The target is a Fusarium protein listed as "Chromosome 1, complete genome".

Target sequence: MSPLDAFYSDAASFAKTGLDLINPDRAVVVWFMNNTDQELTWSDSGVDHGERSQLAPDTIAPRQWGKWALESCGFETGCEGWMTWVFNDGTKVELGYDNPYYGSNSYSCSVGSSSYTINREGGDGNVTLVKFILNQN

Starting binder sequence: QYPNNNFNYDSDDDDDDESHNKFLLYLMLLEFQEFLKEYGQPPLEITEQMLEKMQRFIDRKLGNSTDPNVRMIAAGLQRLLAQVRALRAAQ

Here is the predicted structure of the unmutated complex.
């Protein structure tokens, strides 16, 4: 086994063990990929339940991720919020994420132009990573 | 040129909350796990800047933790950083 192969084996096992050991009670981690050639600008946001534990950036450059997170802020509370982004031409991208204390997680995403497609990946569980991928058609 | 704009793990804010620092560690491990899935891609090559950022995070945000799990993870991160530095020196 090469030193590089040994590193990746050790690192993969370590990451899995670490995530299991320090798993928070309830959170939504959002990764939003701007897979277009246009800049996105934050327009508005809200938190219906929980609190912002990591703030979103003001802008997301072409081909880059924007990342933010909510945590529950108390016993038996969920994480729920939304965020709106805009292109320079005014086209809106709207994201919603709800990790309730009771019931299943739910998510929404839409973009106001047929020039783009947006999809969601992941988002299951009490501590979850949800990815929204915005692509140019 | 790299598509990853990450959370700010290396803050100059001295008003640290241990619970918040534990959550930052969780976020960093998530990013690390995703990086490992893309091993071999040029934009994801481990750089000295990334190593120094991780070292500062360990020292500043984890160094005073009383949580045994956090302390165990911090020790493991130090070992992995040493391995990366050894791999880079061999190149």
């Amino acid at each position: 086994m090469s030193p590089l192969d040994a590193f990746y084996s050790d690192a993969a096992s370590f990451a899995k063990t670490g995530l299991d050991l320090i798993n928070p009670d309830r959170a939504v981690v959002v990764w939003f990929m701007n897979n277009t050639d246009q800049e996105l600008t934050w327009s508005d946001s809200g938190v219906d339940h929980g609190e912002r534990s990591q703030l979103a950036p003001d802008t997301i450059a072409p081909r880059q991720w924007g990342k933010w997170a909510l945590e529950s802020c108390g016993f038996e509370t969920g994480c729920e919020g939304w965020m709106t982004w805009v292109f320079n031409d005014g086209t809106k991208v709207e994201l919603g994420y709800d990790n309730p204390y009771y019931g299943s997680n739910s998510y929404s995403c839409s973009v106001g132009s047929s020039s783009y497609t947006i999809n969601r990946e992941g988002g299951d569980g009490n501590v979850t990573l949800v990815k929204f991928i915005l692509n140019q058609n | 040129q790299y598509p990853n704009n990450n959370f700010n793990y290396d803050s100059d804010d001295d008003d640290d909350d241990e619970s918040h620092n534990k959550f930052l560690l969780y976020l960093m491990l998530l990013e690390f796990q995703e990086f490992l899935k893309e091993y071999g891609q040029p934009p994801l090559e481990i750089t000295e800047q990334m190593l120094e950022k991780m070292q500062r995070f360990i020292d500043r945000k984890l160094g005073n933790s009383t949580d045994p799990n956090v302390r165990m993870i911090a020790a493991g991160l130090q070992r992995l950083l040493a391995q990366v530095r050894a791999l880079r020196a061999a190149q």

All structures and binding effects described here are computed predictions that only experiments could confirm.

The first round makes the replacements L24F and L77A in the starting binder, which serves as the template, and predicted affinity is far lower. In the template, L24 on helix 1 only grazes target Q54, while L77 on helix 3 rests against target F14. Alanine probably leaves that aromatic ring less well covered, but the variant cannot be placed reliably on the target, and either replacement could be responsible.

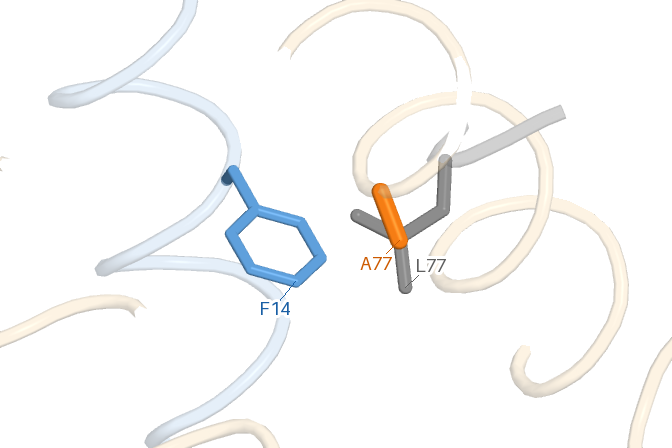
L77A beside target F14, with the old side chain in gray, the new one in orange and target residues in blue. Only one of the repeated predictions is pictured each time, with dashes for its possible hydrogen bonds; the text goes by what most predictions agree on, which may be fewer bonds.

Round 2 pairs L30I with R79H, and the modelled interaction gets much weaker. Binder L30 sits against target L19 and V29, whereas R79 has no lasting contact. This makes the β-branched isoleucine the likelier cause, since it changes the shape of a nonpolar contact and favors helices less than leucine does. No dependable pose is available to check that inference.

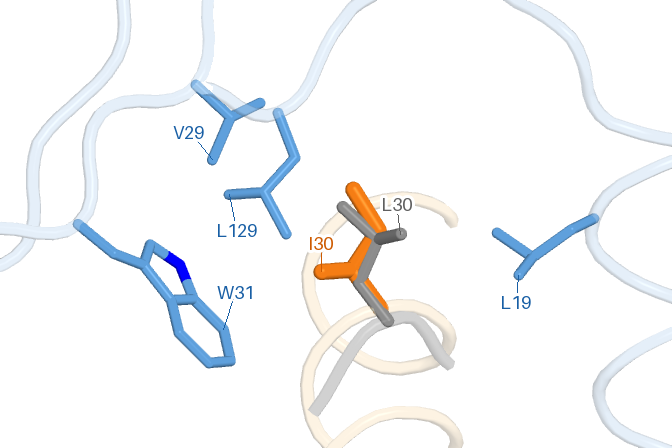
L30I among target L19, V29, W31 and L129.

With L24S and Y39D in round 3, predicted binding is far weaker, and the binder's position becomes uncertain. Binder Y39 normally lies against target L4 and Y8. Aspartate offers this largely nonpolar patch a charge in place of a ring, which plausibly costs more than disturbing the light contact between binder L24 and target Q54.

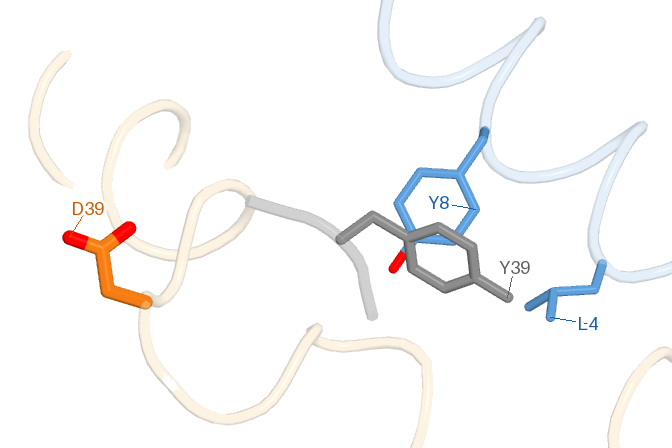
Y39D near target L4 and Y8, with the variant laid onto the template's pose.

Round 4 combines P3Q, F7Y and G76H, a set expected to reduce affinity sharply. The binder's F7 nestles against target Q54, K67 and W68, but tyrosine keeps no stable contact, and the pose shifts. Binder position 3 brushes target L55 instead of Q64. New packing of binder H76 on target F14, and of binder P43 on target L4, apparently fails to compensate.

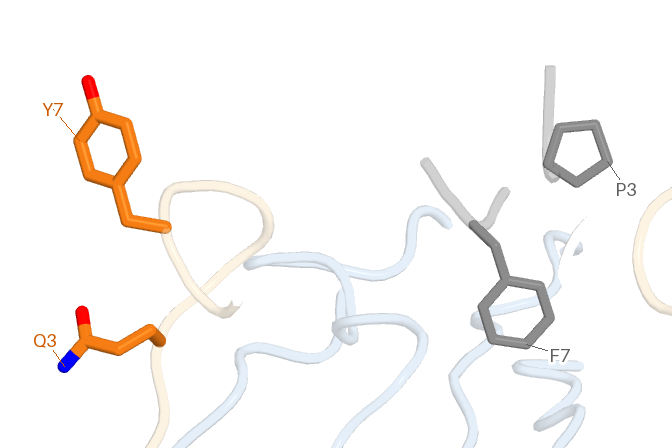
F7Y and P3Q, with the old binder laid onto the new pose and no target residue close enough to be drawn.

F23K and Y39Q follow in round 5, and predicted affinity is much lower. Binder F23 spans target P24, A27, S53, A69 and E71. Lysine could in principle pair with that glutamate, but it lacks the ring's broad face, and Y39Q also removes the ring beside target L4 and Y8. Losing both may explain why no reliable pose emerges.

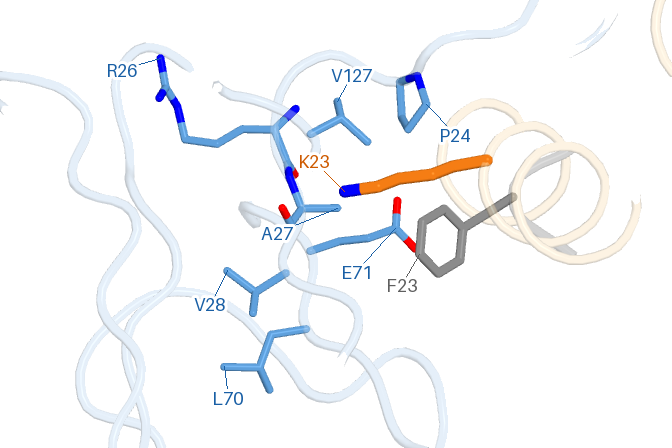
F23K near target P24, A27, E71 and V127, with the variant laid onto the template's pose.

Round 6 introduces Y26W and I73V, and the modelled interaction gets stronger. Binder W26 keeps the tyrosine's contacts with target L19, P24 and V127, gives up I22 and N23, and reaches T128. Binder V73 still meets target F14 and I22, though no longer G18. Elsewhere, the backbone of binder P42 gains a hydrogen bond to target Y8. The gain may reflect this general repacking and cannot be assigned to either replacement alone. Both enter the template.

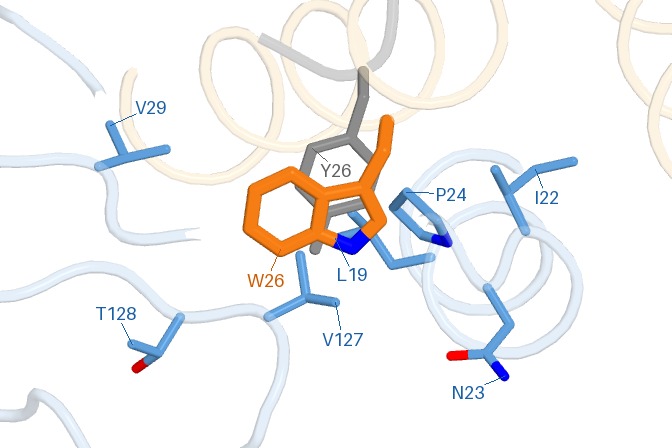
Y26W among target L19, I22, P24, V127 and T128.

In round 7, L36A and N69D make predicted binding weaker. Binder L36 touches target Y8 and A12, but alanine reaches only A12, and nearby binder F32 loses target A11. Binder D69 stays against target L21 without the hydrogen bond that asparagine makes to its backbone. Either the reduced packing or the missing bond could contribute.

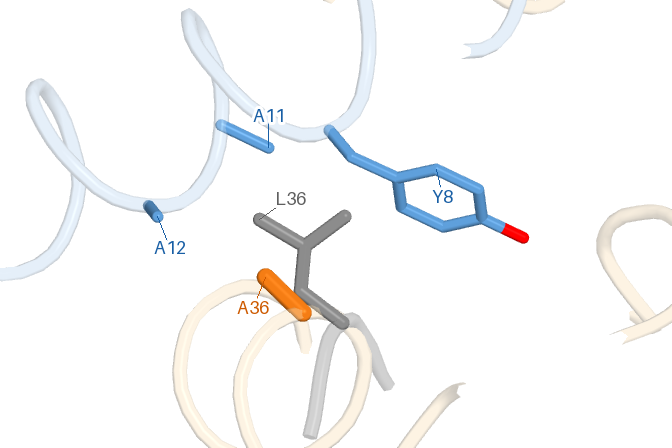
L36A beside target Y8, A11 and A12.

Round 8 tries D15G, L36A and Q41F, and predicted affinity is far lower. Binder D15 has no persistent partner on the target, while L36 and Q41 both lean on target Y8. Changing both neighbors of that tyrosine may unsettle this end of the interface, although the variant's placement is too uncertain to show it.

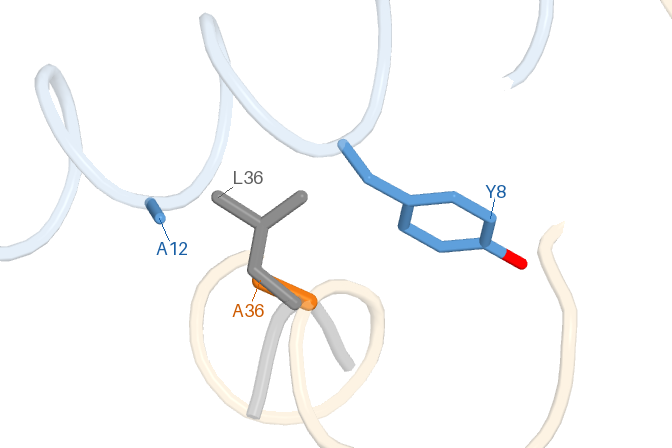
L36A with target Y8 and A12.

The round 9 pair, Q33E and L36A, is expected to reduce affinity greatly. Binder Q33 lies on target L19, so glutamate would put a charge against a nonpolar side chain. Again there is no trustworthy pose. Every variant carrying L36A has fared worse, which suggests that the leucine's reach matters, though the replacement has not been tested alone.

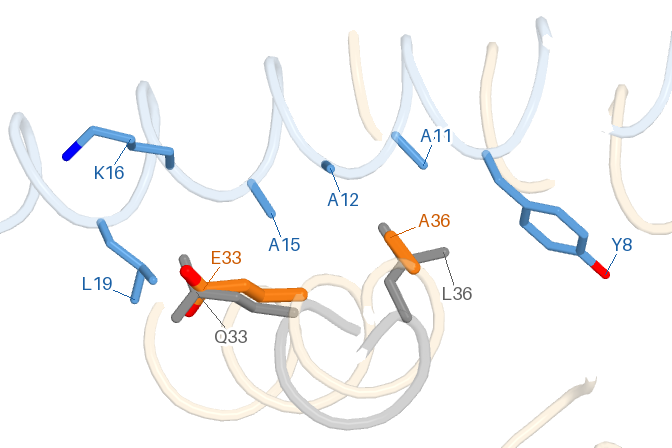
Q33E and L36A along target Y8, A11, A12, A15, K16 and L19.

When round 10 brings in L29V and Q83R, the modelled interaction gets far weaker. In the template, binder L29 covers target F14, G18 and L19, and binder Q83 touches target F7 and hydrogen-bonds to D10. Valine is shorter than leucine and less suited to a helix, whereas arginine seems compatible with an aspartate. Chemistry thus points toward L29V, but no reliable structure confirms it.

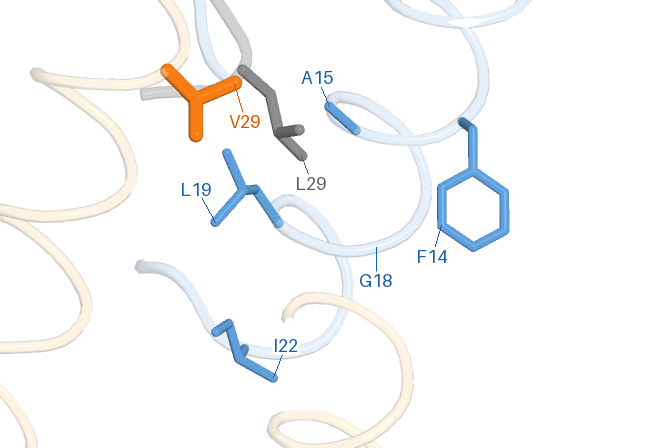
L29V facing target F14, A15, G18, L19 and I22.

Round 11 makes the replacements N5Y and L77V, and predicted binding is much weaker. Binder position 5, previously free of stable contacts, now just grazes target L55. Binder V77 no longer reaches target F14, and binder L27 loses target Q54. Taken with round 1, this suggests that position 77 needs the length of leucine.

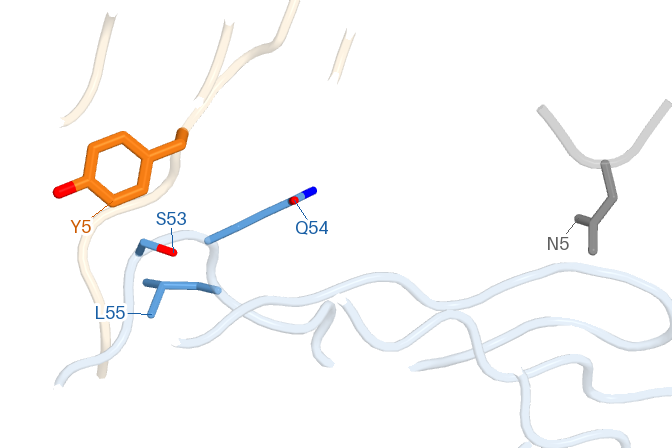
N5Y near target S53, Q54 and L55, with the old binder laid onto the new pose.

For D16V, L29V and N69D in round 12, predicted affinity is lower. Binder position 16 has no lasting contact in either form. Binder V29 keeps target L19 and picks up A15 but loses F14 and G18, while binder D69 again lacks the hydrogen bond to the backbone of target L21. Poorer coverage of target F14 is a plausible cause, consistent with round 10.

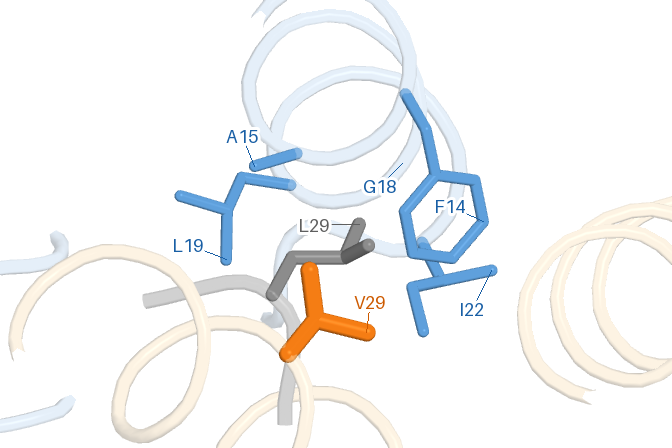
L29V beside target F14, A15, G18, L19 and I22.

Round 13 combines N69D, A74R and Q83R, which together are expected to enhance affinity. Binder R83 stays on target F7 and forms a salt bridge with D10, where glutamine offers a neutral hydrogen bond. Binder D69 keeps only its packing on target L21, and position 74 still has no stable contact. Farther away, binder N4 settles against target Q64 and W65, while hydrogen bonds to target D25 and E71 disappear.

The salt bridge is an attractive explanation, but its effect is not isolated. The result also suggests that N69D and Q83R are not the main liabilities in rounds 7, 10 and 12. All three replacements join the template.

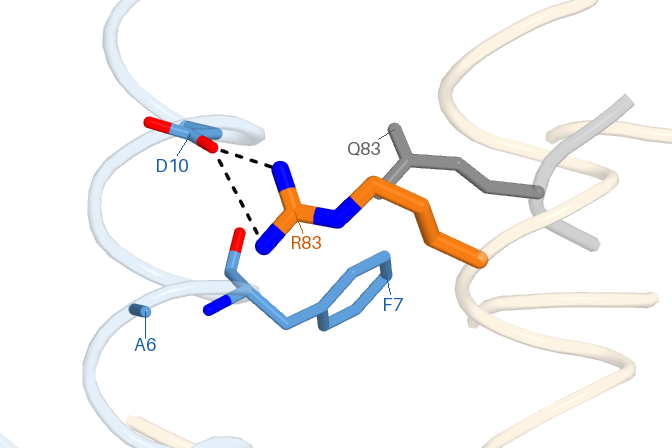
Q83R beside target A6, F7 and D10.

With N6E and Q33Y in round 14, predicted affinity is essentially unchanged. Binder Y33 keeps target A15 and L19 and adds K16. Binder E6 loses the asparagine's contacts with target P57 and K67, including a backbone hydrogen bond, and binder N4 leaves target Q64 and W65. Gains along the helix may offset losses in the loop, and the template stays as it is.

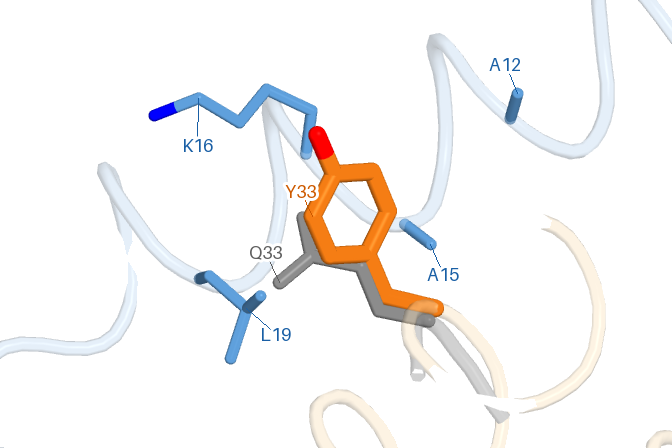
Q33Y near target A12, A15, K16 and L19.

Round 15 tests L24Y, Q41Y and G76I, and the modelled interaction stays about as strong. Binder Y24 meets target Q54 as leucine does. Binder Y41 preserves the contacts with target L4 and Y8 and the hydrogen bond to D5, and binder I76 rests on target F14, which glycine hardly reaches. The added bulk seems tolerated, but binder N4 again loses its hold, and none of the replacements is kept.

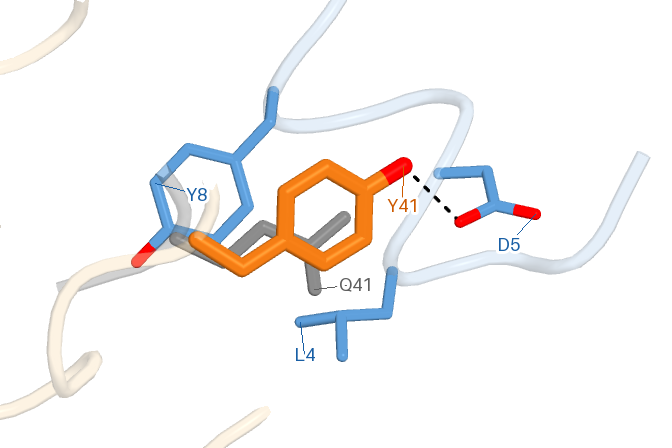
Q41Y beside target L4, D5 and Y8.

In round 16, L24Y, L36F and R83F leave predicted binding much the same, so the template is retained. Binder Y24 stays on target Q54, and binder F36 keeps target Y8 and A11 but loses A12. Binder F83 exchanges the salt bridge for contact with target A6 while remaining on F7, and binder E31 gains a salt bridge to target K67. The charge at position 83 thus appears dispensable in this combination.

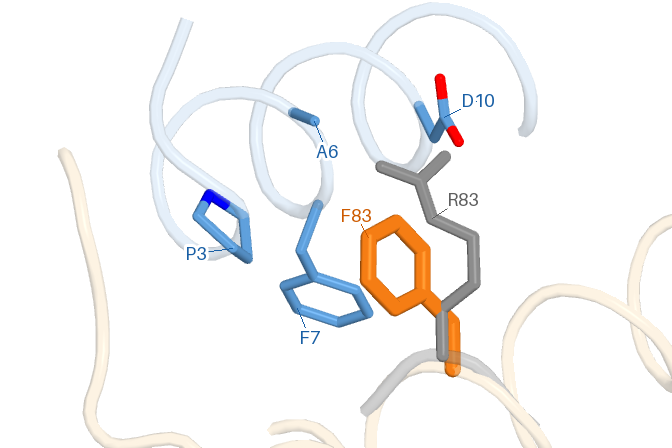
R83F among target P3, A6, F7 and D10.

Round 17 changes two neighbors, L29M and L30W, and predicted affinity is far lower. Binder M29 retains the leucine's partners and adds target A15. Binder W30 keeps target L129 but trades V29 for L19, and the binder's N4 contacts lapse. These changes alone do not explain so large a drop. Together with round 2, however, they hint that position 30 is sensitive to shape.

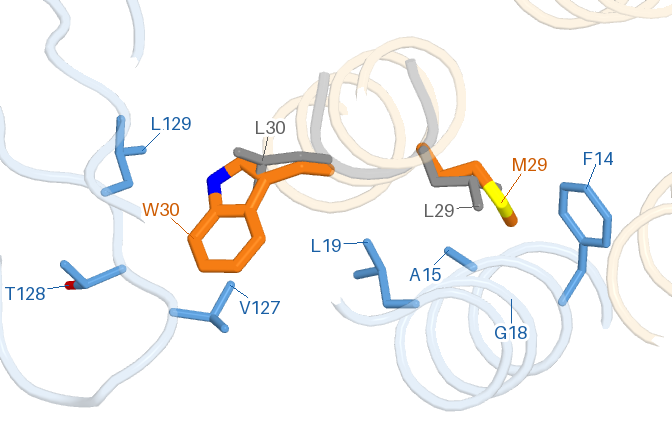
L29M and L30W near target F14, A15, G18, L19 and L129.

W26V, F32I and T47Y make up round 18, and predicted affinity holds roughly level. Binder V26 keeps only target I22 and P24, losing the tryptophan's wider packing and its hydrogen bond to the backbone of target L19. Binder I32 leaves target A11 and F14 and merely brushes A15. Binder Y47 gives up threonine's hydrogen bond to target Y8 but spreads over target F7, Y8 and A11, which may compensate. The template does not change.

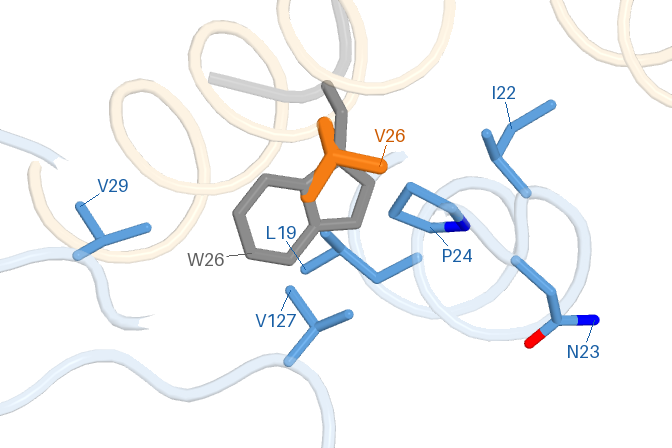
W26V among target L19, I22, P24, V29 and V127.

The best design overall is the template from round 13, which carries Y26W, N69D, I73V, A74R and Q83R. Its predicted binding is far stronger than that of the starting binder, and its interface is modelled with confidence.

Final binder sequence: QYPNNNFNYDSDDDDDDESHNKFLLWLMLLEFQEFLKEYGQPPLEITEQMLEKMQRFIDRKLGNSTDPDVRMVRAGLQRLLARVRALRAAQ

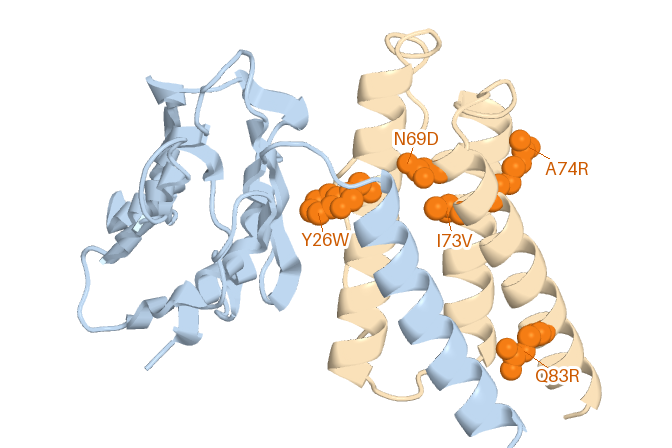
The final complex, with the target in pale blue, the binder in pale orange and the side chains that differ from the start as orange spheres.

The predictions favor a binder that covers the target's nonpolar helical surface, particularly F7, Y8, A11, F14, L19 and I22, with well-fitted hydrophobic side chains. Binder L29 and L36 on helix 1 and V73, L77 and L80 on helix 3 supply much of this cover, and F23, W26 and L30 extend it toward target P24 and V29. Leucine is the best-supported choice at binder positions 29, 30, 36 and 77, as is phenylalanine at 7 and 23. Tryptophan at 26 belongs to an improved design, although valine is tolerated there alongside other replacements. Polar contacts complete the interface: binder E34 pairs with target K131, and binder R83 with target D10, though phenylalanine can also serve at 83 in one combination.

The predictions disfavor variants that shorten binder positions 29, 36 or 77, reshape 30, put tyrosine at 7, or exchange the rings at 23 and 39 for polar side chains. Larger residues appear acceptable at 33, 41 and 47 when the replacement is tyrosine, with no net predicted gain. Because every round changes several residues at once, these preferences remain inferences, firmest where different combinations point the same way.